Designing a minibinder for a fabid F-box protein

The target is an F-box protein from fabids, possibly just one domain of it.

Target sequence: MNCMMFIFFRPRSRWSCQITDAGLIRISYAKCIGNLTSISLWGLTGITDEGVVQLISRTRSLRHLNVGGTFITDESLFAIAKSCPKMETIVLWSCRHVTKNGLIALVGQCLKLKSMNVWGTRVPVECLNNLLIMSPTLQIKI

Starting minibinder: QRLTLEEAIDRGDEDAIEDRVREQVEEELEDDVKIVDIEVFDEEDAVIVVVHFNNPDVNAPFFLRQ

Predicted structure:
């Protein structure tokens, strides 16, 4: 539609836990969540694939996603590839549990993907070369 | 007195949140696109901001700076 939705996550205090999967699930039911185009989950070490998959399943309009510094795995990447066809930018900075299989799914199914940051992942260089063969205009940031 | 976006989010200052978001979004908009409304929803662990435009063809996908 003709709106953009931004979500800003809060650390409440030094005694409060960061947002968890329950928080992501709660937010996934927000009114108009299907219009969300940009979200950053940067550094949310308390979330897992469970919360991310739930949120992603309800955010079909998403174009920009930052999950850097989180503990997601390929399960989240598979969900993104399935649910977010408009994805243009993904930040996977230091997501040490993602593998080539997740990246292949993203590049193969997110046909509008223009930029992917994989700094600090454990994905071998040969995989990155193969991704560029699949999508020659993709910018892979290392 | 002028809060940053990060400070406004942390304090729940909705007017300041709206002002900072408007500034950043307007930096990215094409000349014929205008913001017609900004809604701020303060949820427990997050603040949700919805920006409405006069034109359905908005192509300014970006992350806002805190």
């Amino acid at each position: 539609m003709n709106c953009m939705m931004f979500i800003f996550f809060r650390p409440r205090s030094r005694w409060s836990c960061q947002i968890t999967d329950a928080g992501l699930i709660r937010i996934s039911y927000a009114k108009c969540i299907g219009n969300l185009t940009s979200i950053s989950l940067w550094g949310l070490t308390g979330i897992t694939d469970e919360g991310v998959v739930q949120l992603i399943s309800r955010t079909r309009s998403l174009r920009h996603l930052n999950v850097g510094g989180t503990f997601i795995t390929d399960e989240s990447l598979f969900a993104i590839a399935k649910s977010c066809p408009k994805m243009e930018t993904i930040v996977l900075w230091s997501c040490r549990h993602v593998t080539k299989n997740g990246l292949i799914a993203l590049v193969g199914q997110c046909l509008k993907l223009k930029s992917m940051n994989v700094w600090g992942t454990r994905v071998p260089v040969e995989c990155l070369n193969n991704l560029l063969i699949m999508s020659p205009t993709l910018q892979i940031k290392i | 007195q002028r809060l940053t976006l990060e400070e406004a989010i942390d304090r729940g200052d909705e007017d300041a949140i709206e002002d900072r978001v408007r500034e950043q979004v307007e930096e990215e908009l094409e000349d014929d696109v205008k913001i017609v409304d900004i809604e701020v929803f303060d949820e427990e662990d997050a603040v949700i901001v919805v920006v409405h435009f006069n034109n359905p063809d908005v192509n300014a996908p970006f992350f806002l700076r805190q």

All the structures and binding outcomes here are computed predictions, and none is measured.

We begin with G12L/I48L/V58Y, which comes out behind the starting design in the prediction. In that baseline, binder I48 rests against target M5 and I27, while G12 and V58 only graze the target. The variant has no reliable pose, so we cannot trace what goes wrong.

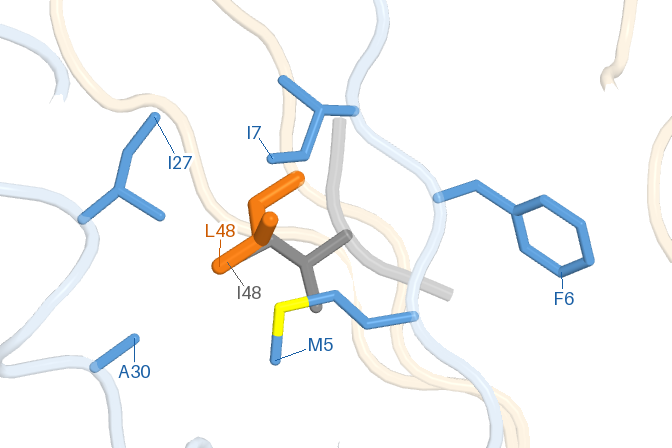
I48L near target M5, I7 and I27, with the old side chain gray, the new one orange and target residues blue. These views use one predicted model apiece and draw its polar contacts as dashes; some don't hold up in repeat predictions, and the text doesn't count them.

Next is D42Q/V50L/F53V, and it comes out far ahead in the prediction. Binder Q42 trades a salt bridge with target R10 for a hydrogen bond, and adds a backbone hydrogen bond to R26. The longer L50 keeps target C3 and M5 and reaches C32. V53 gives up C3 and M4 but holds its backbone pairing with N2. Binder E39 and F41 also gain contact with the target's helix at A30 and R26. The broader interface may explain the gain, though no single change can take the credit. This is our new baseline.

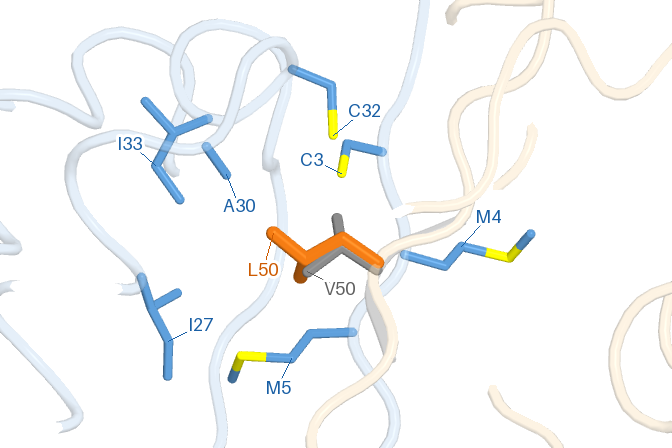
V50L near target C3, M5 and C32, with the old binder laid onto the new pose.

Q42K/V47A/L64I falls far behind in the prediction, with no dependable pose. In the baseline, binder V47 pairs with the backbone of target F8, and L64 lies against F6 and F8. Alanine is a poorer strand former, and a lysine at 42 could be repelled by target R10 and R26, but these are guesses.

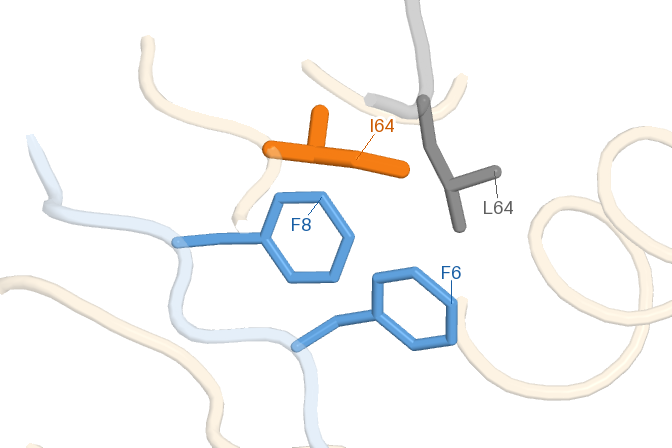
L64I near target F6 and F8, with the variant laid onto the baseline pose.

With F41I/V47I/V49I, the prediction again puts us far behind and cannot place the binder with confidence. The changes remove the ring that covers target R26, I27 and A30, and enlarge the valines that pair with F8 and F6. Even conservative swaps may upset a close fit.

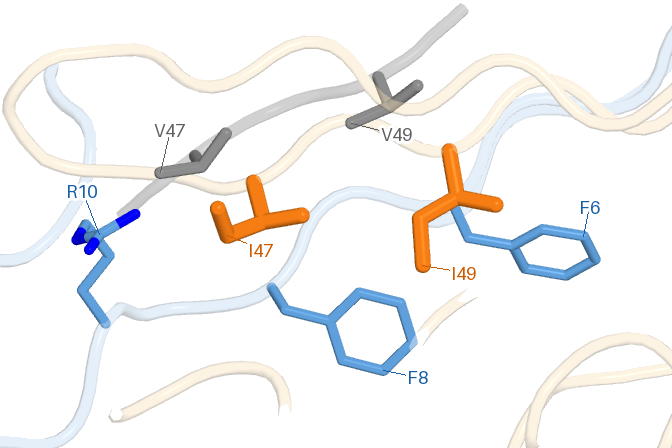
V49I and V47I near target F6, F8 and R10.

F41W/V51I/F62V also comes out far behind in the prediction. Binder V51 and F62 both contact target M4 and F6 in the baseline, and here one grows while the other shrinks, alongside a larger ring at 41. Without a trustworthy pose, we cannot separate the effects.

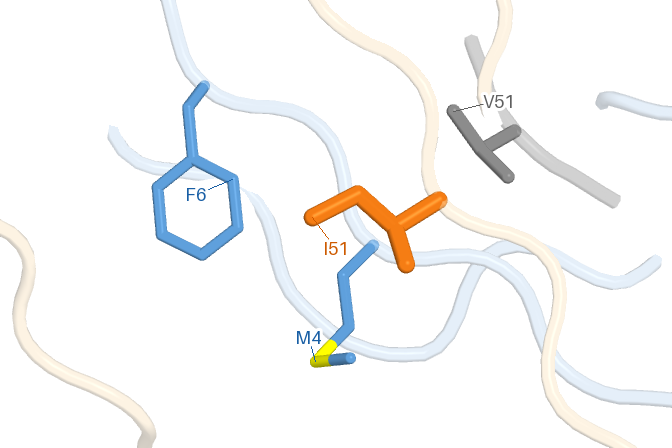
V51I near target M4 and F6.

Now take F41Y/D45E/I48L, which lands far behind in the prediction. Binder Y41 has no lasting target contact. E45 keeps its backbone pairing with target R10 but loses the hydrogen bond to S13, and L48 keeps I7 and I27 but lets go of M5 and I19. Binder E39 also leaves A30 and K31. The hold on the target's helix seems to loosen.

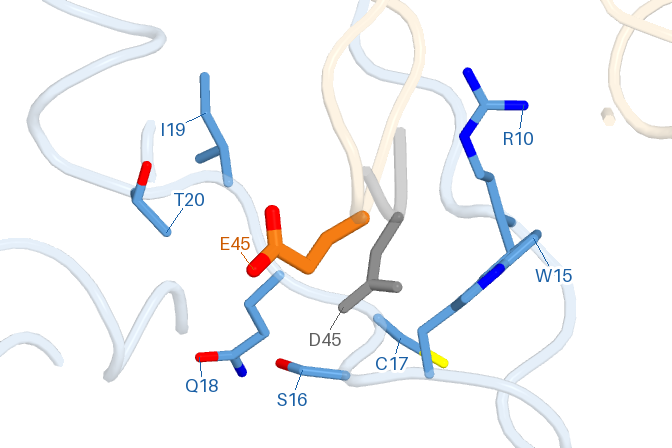
D45E near target R10, S16, Q18 and I19.

E43L on its own comes out behind in the prediction. This binder loop position keeps its backbone hydrogen bond to target R10, but exchanges a salt bridge with R26 for nonpolar contact with I19 and G23. In this setting, the new packing apparently does not repay the lost charge pair.

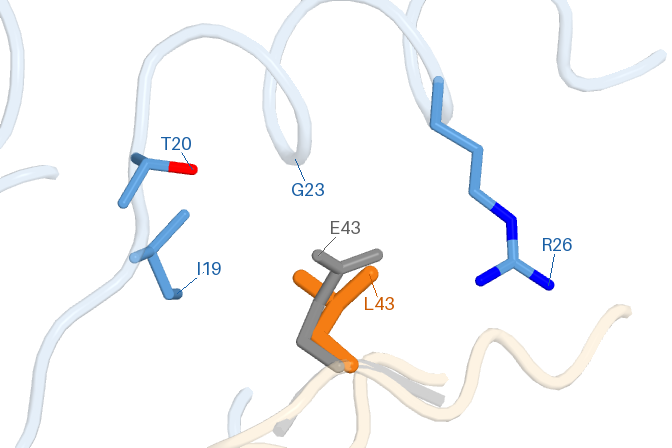
E43L near target I19, G23 and R26.

E43L/H52T/N59K comes out ahead in the prediction and becomes the baseline. Binder L43 now lies against target R26 as well as I19 and G23. T52 keeps target M1 but drops the histidine's contacts with C32 and N35, and K59 has no stable partner where asparagine brushed N2 and R63. Since E43L alone falls behind, the gain seems to need one or both of its companions. Threonine suits a strand, but the contacts offer no clear explanation.

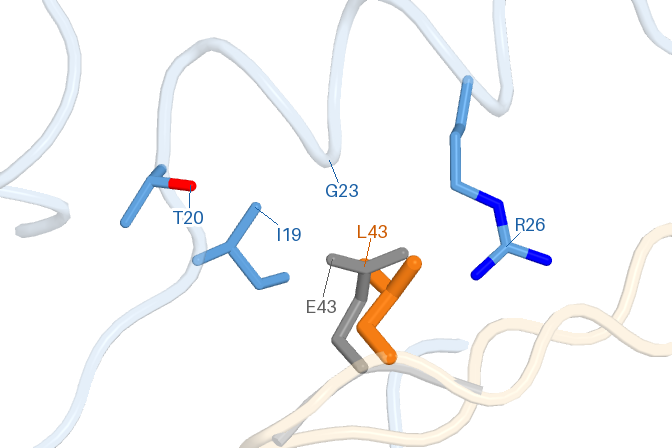
E43L, here accompanying H52T and N59K, near target I19, G23 and R26.

E6D drops far behind in the prediction, leaving no credible pose. Binder E6 sits in the first helix and only skims target P11, so the contacts do not account for this. Aspartate is less comfortable in a helix than glutamate, which may unsettle the binder itself.

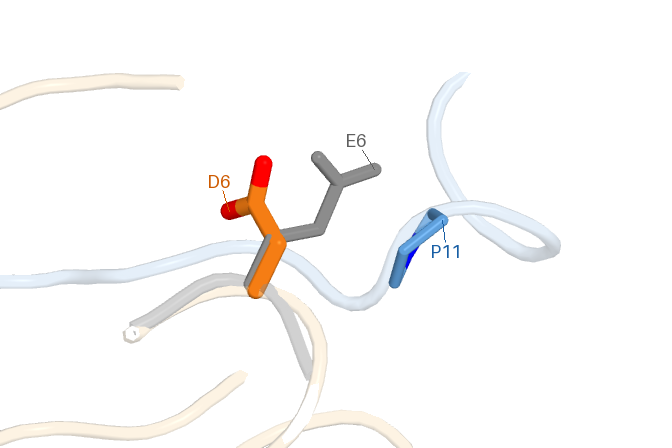
E6D near target P11, with the variant laid onto the baseline pose.

For Q42F/E44M/D57E, the predicted result is behind the baseline. Binder F42 preserves the backbone hydrogen bond to target R26, but M44 loses the one to R10, and E57 makes only a glancing contact with N2. Binder I9 also loses its bond to R10, and I48 leaves I19. A looser grip around target R10 is a plausible cause.

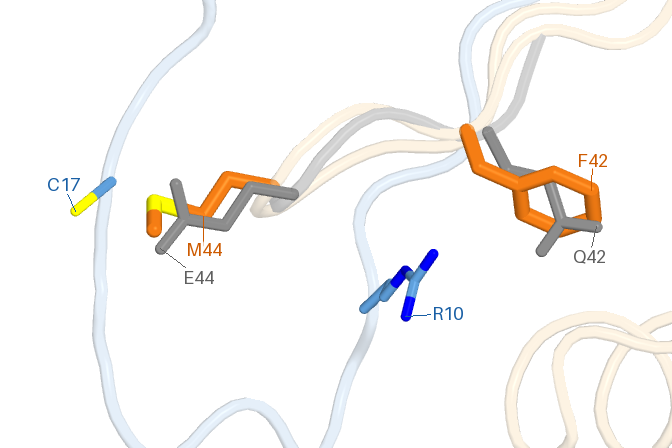
Q42F and E44M near target R10 and C17.

D45A/L50A/F62Y comes out behind in the prediction, and the pose shifts. Binder A45 loses its bonds to target R10 and S13 and moves to C17, Q18 and I19. A50 now meets F6 instead of C3, M5 and C32, while Y62 meets M5 instead of M4 and F6. Binder L5 and I9 move from target F8 to F9, suggesting that the binder has slipped out of register.

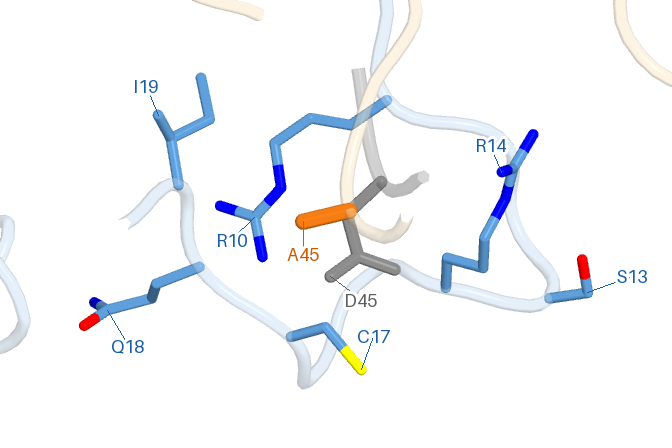
D45A near target R10, S13, C17, Q18 and I19.

The single change F63R comes out ahead in the prediction, and we carry it forward. Neither side chain at this binder loop position holds a persistent target contact. What appears is a salt bridge elsewhere, between binder D10 and target R12. The benefit looks indirect, perhaps from replacing an unused hydrophobic ring with a residue that suits water.

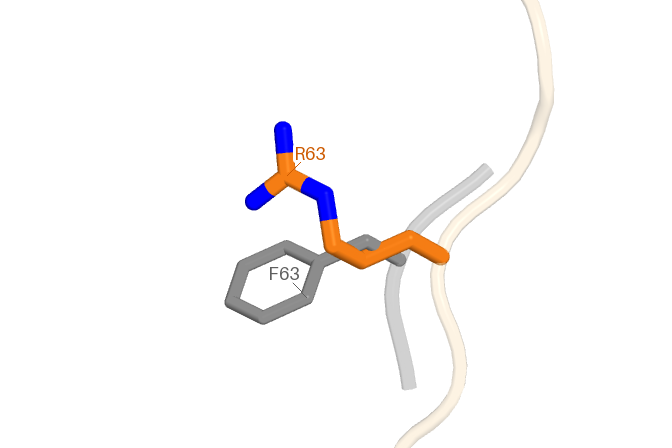
F63R, with no target residue close enough to be drawn.

E6I/D37L/V51L finishes behind in the prediction. Binder I6 remains marginal at target P11, and L37 swaps a salt bridge with K31 for packing against K31 and C32. L51 keeps the valine's contacts, but binder V21, V25 and L50 lose target F8, F6 and C32, respectively. The missing charge pair and the disturbed packing could both contribute.

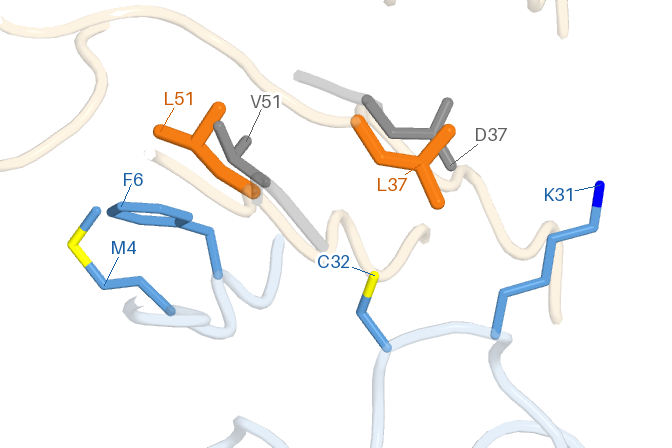
V51L and D37L near target M4, F6, K31 and C32.

What about L50E? The prediction has it far behind. The glutamate abandons target C3 and M5, staying by C32 and hydrogen bonding to the backbone of K31. Some contacts form elsewhere, but the salt bridges from binder D10 and D37 disappear, as does E39's contact with target A30. These sulfur-containing, nonpolar neighbors probably suit leucine much better than a charge.

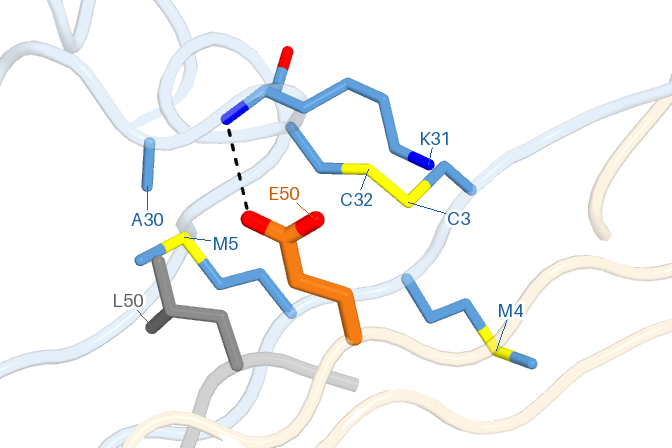
L50E near target C3, M5, K31 and C32.

D10S/E39N/D45N comes out far behind in the prediction. Binder S10 loses target P11 and the salt bridge to R12. N39 merely brushes C32, where glutamate bonded to the backbone of K31 and C32. N45 still pairs with R10 but exchanges S13 for Q18, and binder D37 loses its bridge to K31. Taking these acids away together seems costly on such a positively charged surface.

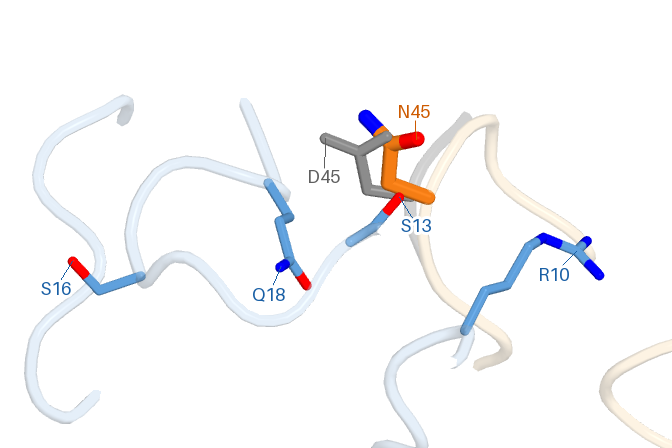
D45N near target R10, S13 and Q18.

L43K/L50F/V51F trails far behind in the prediction and yields no convincing pose. It puts a positive charge where binder L43 touches target R26, and large rings where L50 and V51 fit against target C3 through F6. Repulsion and crowding are both possible.

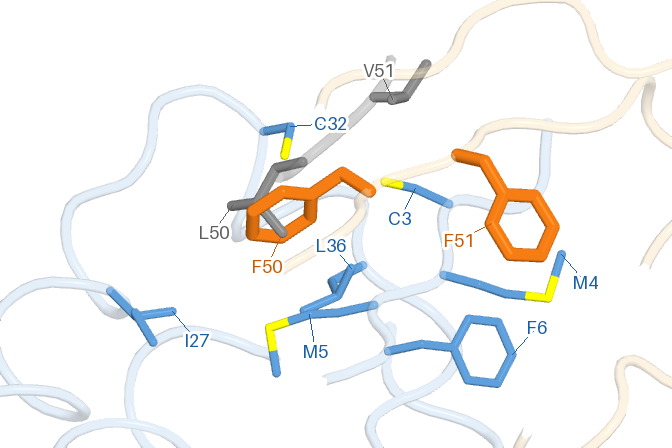
L50F and V51F near target C3, M4, M5, F6 and C32.

V51Q/V53Y/V58H comes out behind in the prediction. The backbone pairing survives, but binder Q51 loses its packing against target M4, Y53 turns from N2 to M4, and H58 only grazes target R63. Despite new contacts with N2 and T37, binder F62 and L64 lose target F6, and D10 loses R12. A polar side chain at 51 may disturb the nonpolar cluster around F6.

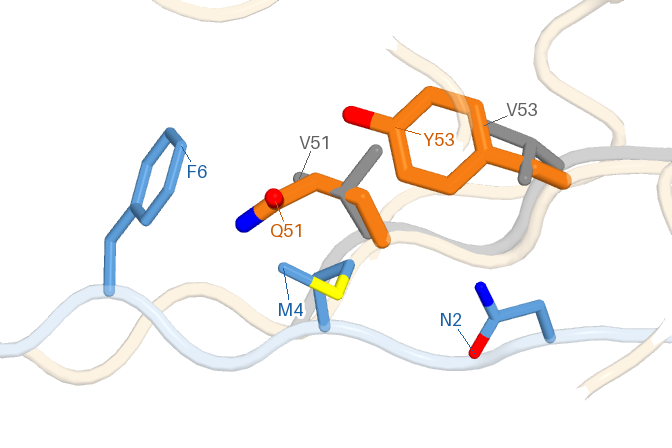
V51Q and V53Y near target N2, M4 and F6.

So the best design carries D42Q/E43L/V50L/H52T/F53V/N59K/F63R. It comes out far ahead of the start in the prediction, with a confidently modelled interface.

Final minibinder: QRLTLEEAIDRGDEDAIEDRVREQVEEELEDDVKIVDIEVFQLEDAVIVLVTVNNPDVKAPFRLRQ

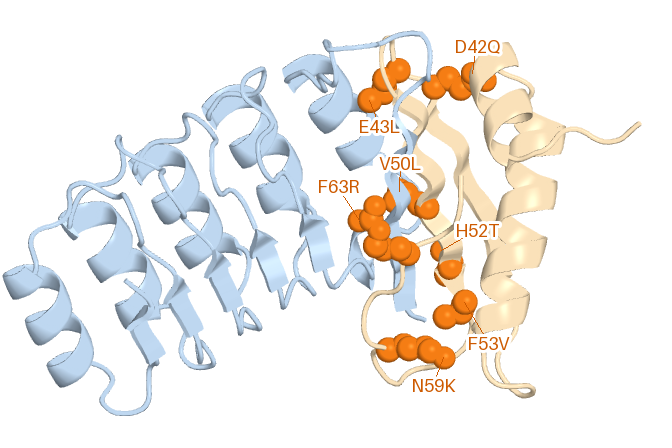
The whole final complex, with the target pale blue, the binder pale orange and side chains that differ from the start as orange spheres.

What does this target want? The predictions favor a binder that pairs with its N-terminal strand, with binder D45, V47, V49, V51 and V53 bonding to the backbone of target R10, F8, F6, M4 and N2. On one face, modest valines and binder L5, I9, V21, V25, F62 and L64 cover target M4, F6 and F8. On the other, the favored design uses aliphatic I48 and L50 around target M5, and phenylalanine at 41 against the target's helix. At the rim, it places acids at binder 10, 37, 39 and 45, facing target R12, K31, C32 and S13. Arginine is preferred to phenylalanine at binder 63, while leucine at 43 is favored only in company.

The clearest things to avoid, by prediction, are glutamate at binder 50 and aspartate at 6. The predictions also lean against replacing F41, enlarging the valines of the paired strand and stripping the rim of its acids, though those lessons come from grouped changes and are less certain.